# Replacements in a nanobody against an ASCH domain-containing protein

The target was an ASCH domain-containing protein from Hymenobacter, possibly a single domain of it.

Target sequence: MILGFKPDFVPQIISGTKVHTIRTGGRWVAGQPISFCTNLGPDNLAKFQPDAVAQTIQTIRAAEIDGTYLIEIDGRQLPSPELAEFVRRDGFESADHLFHFLAGYDRLPFVGQLIHWTDLIY

Starting nanobody, numbered sequentially rather than by an antibody scheme: EVQLVESGGGLVQPGGSLTLSCAASGSSFIILEAAWYRQAPGKKRELVAGILRSGSTYYADSVKGRFTISRDNAKNSVYLQMNSLRAEDTAVYYCAVLLLQNIYGDHWGQGTLVTVSS

Folding the sequences together gives this model.
């Protein structure tokens, strides 16, 4: 199955700094092959690394409540230190950057899938 | 905005056949990948079959040899031929697509009911 990324995320995925991604919808199921692709322009979809497997699919809810960022994974709210690690492992510099990205991508509260291609689980 | 319209569902006897269709309406969409999912009452939605723009296909083990996914790029349409239907195939069937114009999100149809009953 195709998993598409903005070009800015490609180096972080290749280096292993970014180890998961967040998507709306419900298309992903554990065990599915991942084809890592980036869009370099109209009609120019490029694969940038070997296939992996969607090892784990978790549910994610991301919300801003009274100026506080909250992330729930499979119904468990992440404590502040773990939230900071989550943000970095998803390829963002800060929670502000991640939440602005999610709000622009869809909406807050955000609900979707957290797709893992490593053994990491929250 | 793209809209997906599923069709071809209905009531069929065990051993029968149905063809499901999924048509993308809207201008200038390119389907990179399409898949059929199904959800029976009280169960989680499961993957049935998928097809890439290249024509490469994949199937759930439960439908291999009985179901065939295909696509018509000129019509922006995806098809699921279902043969040798069983009572266990009774579900609402959903089409989902990944578009070149939005590689980060999925587009889902509203579903078509397939009932396999004697």
């Amino acid at each position: 199955m195709i998993l598409g990324f903005k070009p800015d995320f490609v180096p972080q995925i290749i280096s292993g700094t970014k180890v998961h991604t967040i998507r709306t919808g419900g298309r992903w199921v554990a065990g599915q092959p991942i084809s890592f692709c980036t869009n370099l322009g109209p009609d120019n979809l490029a694969k940038f690394q070997p296939d992996a497997v969607a090892q784990t699919i978790q549910t994610i809810r991301a919300a801003e409540i009274d100026g506080t960022y909250l992330i729930e994974i499979d119904g468990r709210q992440l404590p502040s230190p773990e939230l900071a690690e989550f943000v970095r492992r998803d390829g963002f510099e800060s929670a502000d950057h991640l939440f602005h990205f999610l709000a622009g991508y869809d909406r807050l509260p955000f609900v979707g899938q957290l797709i893992h291609w490593t053994d990491l689980i929250y | 905005e793209v809209q997906l319209v599923e069709s071809g569902g209905g009531l069929v006897q065990p051993g029968g056949s149905l063809t499901l269709s999924c048509a993308a309406s809207g201008s200038s969409f390119i389907i990179l990948e399409a898949a059929w999912y199904r959800q029976a009452p009280g169960k989680k939605r499961e993957l049935v079959a998928g097809i890439l723009r290249s024509g490469s296909t994949y199937y759930a083990d439960s439908v291999k040899g009985r179901f065939t996914i295909s696509r018509d790029n000129a019509k922006n349409s995806v098809y699921l031929q279902m043969n040798s239907l069983r009572a266990e195939d009774t579900a609402v069937y959903y089409c989902a697509v990944l578009l070149l114009q939005n590689i980060y999100g999925d587009h889902w149809g509203q579903g078509t009911l397939v009932t396999v009953s004697s």

All structures and outcomes here were computed from a structural model, and though plausible, none was checked by experiment.

## Trial 1: L98Q and I103R

The replacements L98Q and I103R, both in the binder's CDR3 loop, ranked far worse than the starting design. Leu98 had rested against target Ile2 and Arg27, and Ile103 against target Gly4, Asn39 and Leu45. The variant could not be placed reliably, perhaps because polar groups now occupied sites of hydrophobic packing.

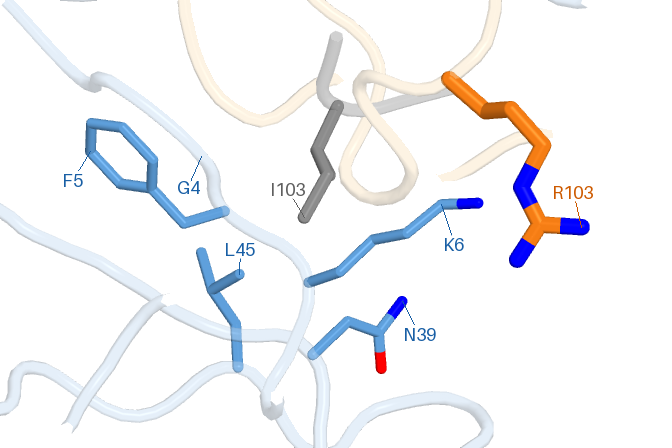
I103R laid onto the earlier pose near target Gly4, Asn39 and Leu45, with the old side chain gray, the new one orange and target residues blue. Dashes in these pictures mark polar contacts in a single prediction; only those that persist from model to model count as bonds in the text.

## Trial 2: I103D and Y104F

With I103D and Y104F in CDR3, the nanobody scored below the start. Binder Tyr104 had lain along target Gly4, Phe5, Lys6 and Tyr105, hydrogen bonding to the Lys6 backbone. Phenylalanine kept the ring but lacked the hydroxyl, while aspartate put a charge where Ile103 had packed. Either could have hurt, and no dependable pose emerged.

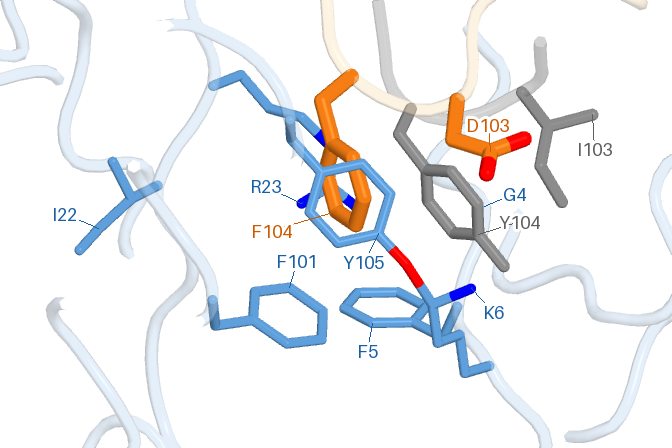
Y104F and I103D, with target residues including Gly4, Phe5, Lys6 and Tyr105.

## Trial 3: L98I and L100I

The CDR3 pair L98I and L100I gave a far poorer predicted binder than the start. Leu98 had met target Ile2 and Arg27, and Leu100 target Asp43 and Leu45, but the new contacts were uncertain. Isoleucine is about as hydrophobic as leucine and branches closer to the backbone, so shape probably mattered at one or both sites.

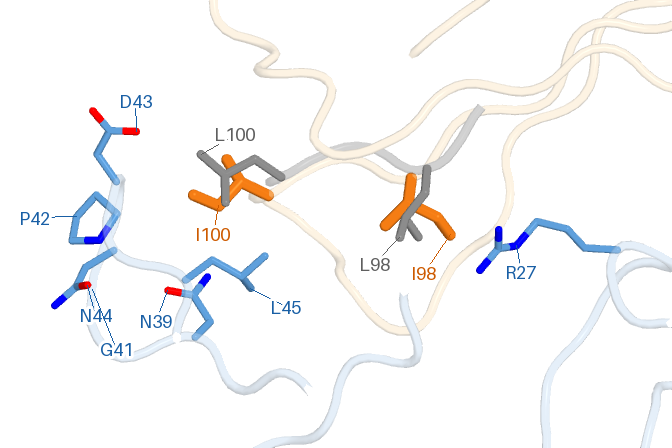
L100I and L98I, with target residues including Arg27, Asp43 and Leu45.

## Trial 4: E33I and I103Q

Combining E33I in CDR1 with I103Q in CDR3 greatly impaired predicted binding relative to the start. Binder Glu33 had touched target Met1, hydrogen bonded to the Ile2 backbone and formed a salt bridge with Arg27. Isoleucine could supply neither polar interaction, and glutamine made position 103 less hydrophobic. The pose was unresolved, and the two effects could not be separated.

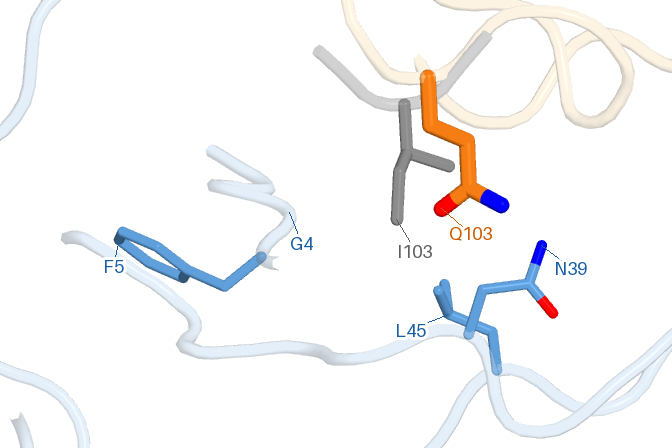
I103Q laid onto the earlier pose, with target Gly4, Phe5, Asn39 and Leu45.

## Trial 5: E33Y

On its own, E33Y ranked far worse than the start. Tyrosine can hydrogen bond, but its bulky, neutral ring offered no charge to pair with target Arg27. No reliable pose remained, which suggested that a polar tip was not enough to stand in for the binder's glutamate.

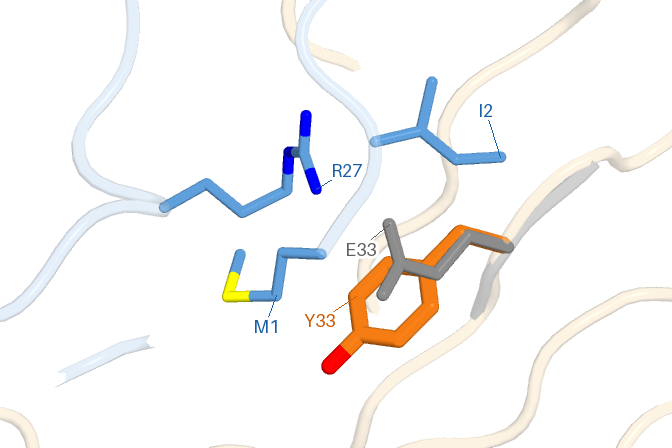
E33Y laid onto the earlier pose, with target Met1, Ile2 and Arg27.

## Trial 6: L98Q

The single replacement L98Q scored below the start. Binder Gln98 traded leucine's packing against target Ile2 and Arg27 for a hydrogen bond to the Ile2 backbone. Elsewhere, binder Ile30 and Arg53 reached target Pro42, while Leu100 lost target Asp43. The gains apparently did not repay the lost packing. The drop was smaller than in trial 1, implying that I103R had added harm there.

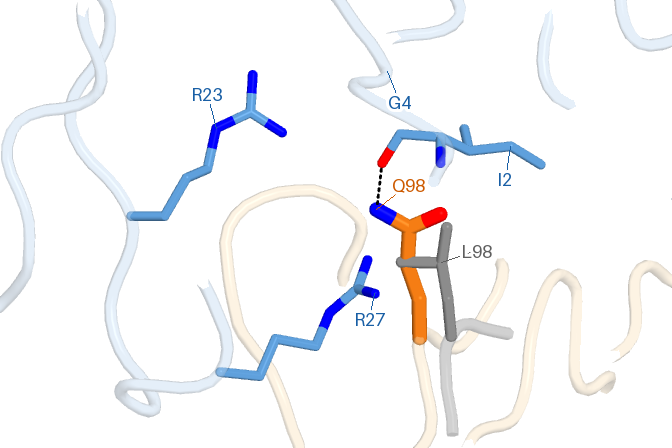
L98Q, with target Ile2, Gly4, Arg23 and Arg27.

## Trial 7: L98D and Y104Q

Together, L98D and Y104Q were predicted to impair binding severely compared with the start. Aspartate brought a short, charged side chain to the site beside target Ile2, and glutamine removed the ring that had lain against target Phe5 and Tyr105. Lost CDR3 packing was a likely cause, although there was no trustworthy pose to show it.

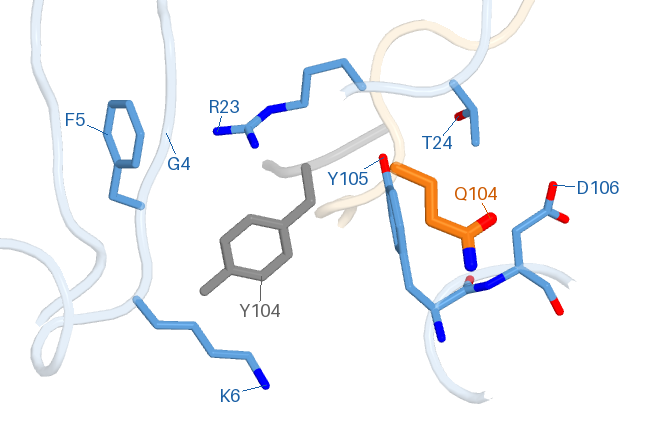
Y104Q laid onto the earlier pose, with target residues including Phe5, Lys6 and Tyr105.

## Trial 8: L32M and D106W

A variant carrying L32M in CDR1 and D106W in CDR3 scored far below the start. Binder Leu32 had touched target Leu45, while binder Asp106 had held target Arg27 through packing, a salt bridge and a hydrogen bond to its backbone. Exchanging that small acid for a large ring plausibly disturbed the site, but the pose was uncertain and methionine may have contributed.

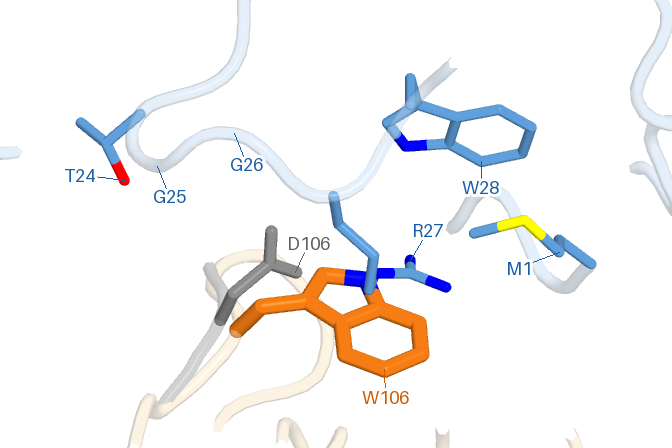
D106W laid onto the earlier pose, with target residues including Gly26, Arg27 and Trp28.

## Trial 9: E33M

E33M made the nanobody a much poorer predicted binder than the start. Methionine is flexible and close to glutamate in size, yet the variant found no convincing placement. That pointed toward the missing carboxylate, and its bonds to target Arg27 and the Ile2 backbone, more than toward crowding.

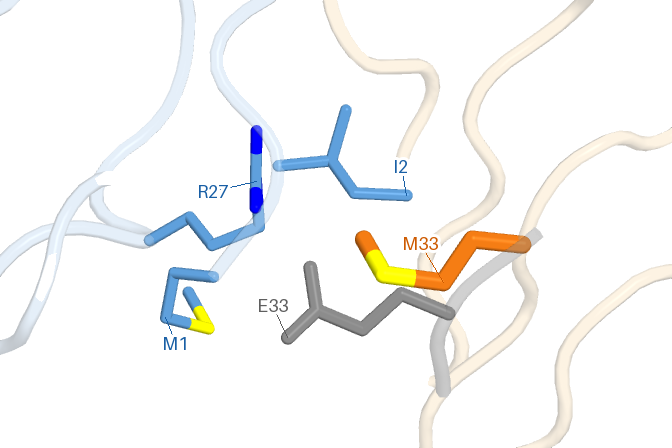
E33M, with target Met1, Ile2 and Arg27.

## Trial 10: E33R

The charge reversal E33R ranked far worse than the start. Where glutamate had attracted target Arg27, arginine would be expected to repel it, though its contacts could not be established. Hydrophobic, aromatic and basic replacements at binder position 33 had now all fared badly, consistent with a need for the acid.

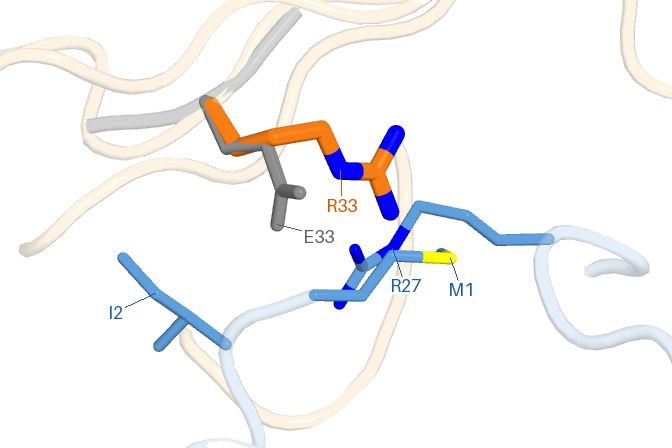
E33R laid onto the earlier pose, with target Met1, Ile2 and Arg27.

## Trial 11: G105E

G105E, in CDR3, scored far below the start, which was still the best design so far. Binder Gly105 had only grazed target Thr24 and Tyr105, so there was little direct contact to lose. A long, charged side chain may have fitted poorly or shifted the loop, but without a settled pose this remained a guess.

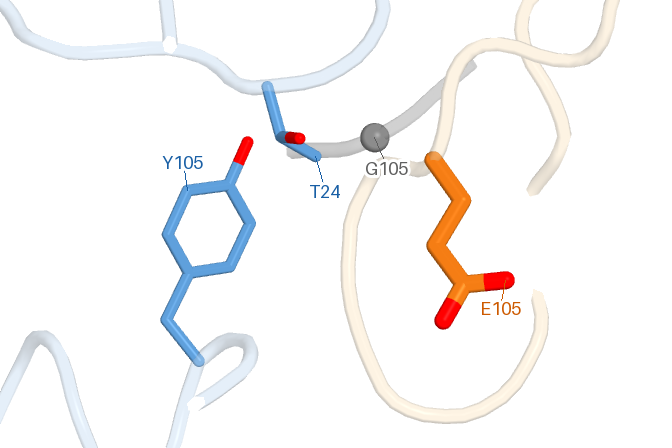
G105E, with target Thr24 and Tyr105.

## Trial 12: S54D

S54D, in CDR2, ranked better than the start and was carried forward in the new best design so far. Neither serine nor aspartate kept a steady contact with the target. Elsewhere, the backbone of binder Ile103 gained a hydrogen bond to target Arg23, while binder Leu100 lost target Asp43 and binder Asp106 lost its salt bridge to Arg27. These mixed shifts did not explain the gain.

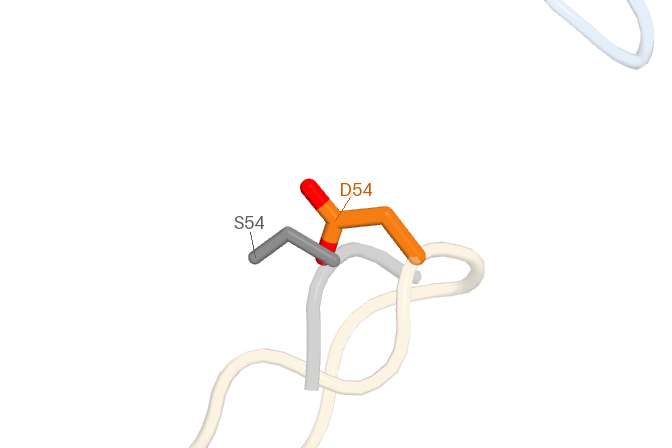
S54D, with no target residue close enough to be drawn.

## Trial 13: L32D

Adding L32D in CDR1 gave a far poorer predicted binder than the S54D design. There, binder Leu32 had only brushed target Ile2, Leu40, Gly41 and Leu45. The variant had no clear pose. A charge may have been unwelcome in such hydrophobic surroundings, or leucine may have helped shape the binder's loops.

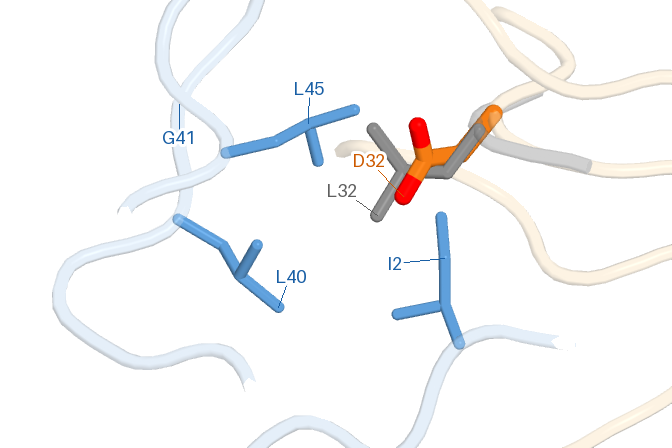
L32D laid onto the earlier pose, with target Ile2, Leu40, Gly41 and Leu45.

## Trial 14: L98Y and G105T

The CDR3 replacements L98Y and G105T scored above the S54D design, and both joined the best design so far. Binder Tyr98 preserved the packing against target Ile2 and Arg27 and added a hydrogen bond to the Gly4 backbone. Unlike glutamine in trial 6, it gained a polar contact without surrendering the packing.

Binder Thr105 settled against target Thr24, which glycine had scarcely reached. A short, neutral side chain may have fitted where glutamate had not. Neither replacement was tried alone, so the credit belonged to the pair.

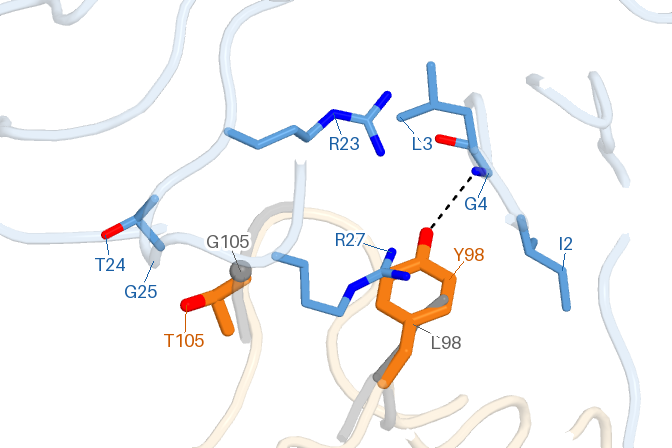
L98Y and G105T, with target residues including Ile2, Gly4, Thr24 and Arg27.

## Trial 15: L32K and I103L

L32K in CDR1 with I103L in CDR3 ranked far worse than the best design so far. Binder Ile103 had nestled against target Gly4, Phe5 and Leu40, with its backbone hydrogen bonded to Arg23. Leucine altered the branching there, while lysine brought a charge to Leu32's largely hydrophobic neighborhood. Either might explain why the variant could not be placed with confidence.

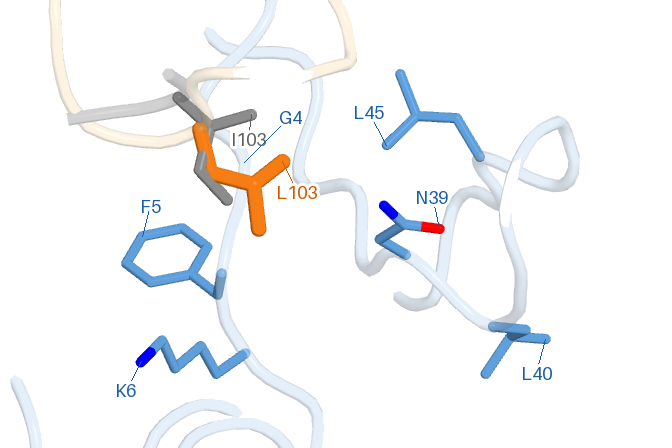
I103L, with target residues including Gly4, Phe5 and Leu40.

## Trial 16: L32Y

L32Y was predicted to impair binding sharply relative to the best design so far. Where leucine had made only glancing contact, binder Tyr32 pressed against target Leu40 and Leu45 and hydrogen bonded to the backbones of Gly41 and Asn44. Binder Asp106 exchanged a hydrogen bond to target Gly26 for one to Thr24, and binder Trp108 gained one to target Gly25. This richer set of contacts did not account for the result.

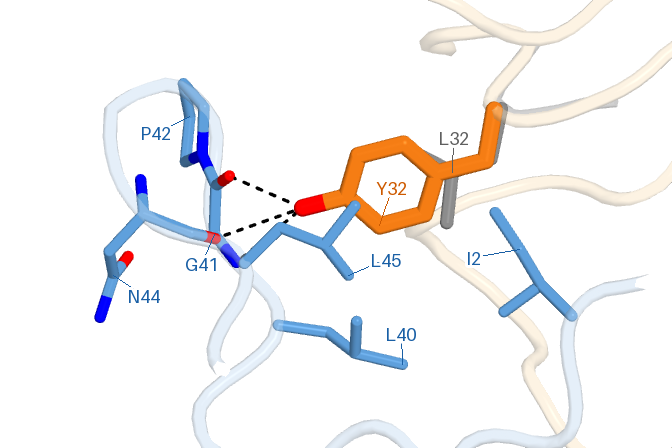
L32Y, with target residues including Leu40, Gly41, Asn44 and Leu45.

## The final design and what the target wanted

The best design overall came from trial 14 and carried S54D, L98Y and G105T. It ranked far better than the start, with moderate confidence in its predicted interface.

Final sequence: EVQLVESGGGLVQPGGSLTLSCAASGSSFIILEAAWYRQAPGKKRELVAGILRDGSTYYADSVKGRFTISRDNAKNSVYLQMNSLRAEDTAVYYCAVYLLQNIYTDHWGQGTLVTVSS

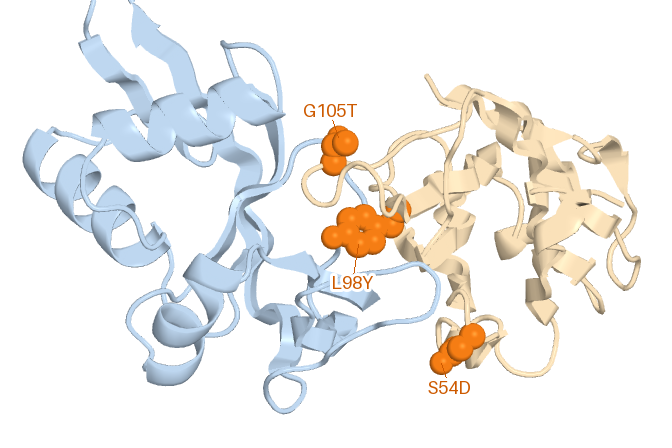
The whole final complex, with the target pale blue, the binder pale orange and side chains that differ from the start as orange spheres.

The predictions favored a binder that surrounded target Arg27 with acids and aromatic rings. In the final design, binder Glu33 and Asp106 both formed salt bridges to it, while Tyr98 and the framework residues Tyr37 and Trp108 lay against it. The evidence was clearest for Glu33, and the framework positions were never varied.

In CDR3, they favored close packing combined with hydrogen bonds to the target's backbone. That meant tyrosine at 98 beside target Ile2 and Gly4, together with a compact threonine at 105 against target Thr24. It also meant keeping Leu100 by target Leu40 to Pro42, Ile103 by target Gly4 and Phe5, and Tyr104 by target Lys6, Arg23, Phe101 and Tyr105, although these binder positions were only changed in paired replacements. Leucine at 32 and aspartate at 54 were preferred despite little or no direct contact.

The predictions argued against removing the acid at 33, replacing Leu32, putting glutamate at 105, or trading CDR3's hydrophobic packing for polar side chains. Added contacts alone did not make a better predicted binder.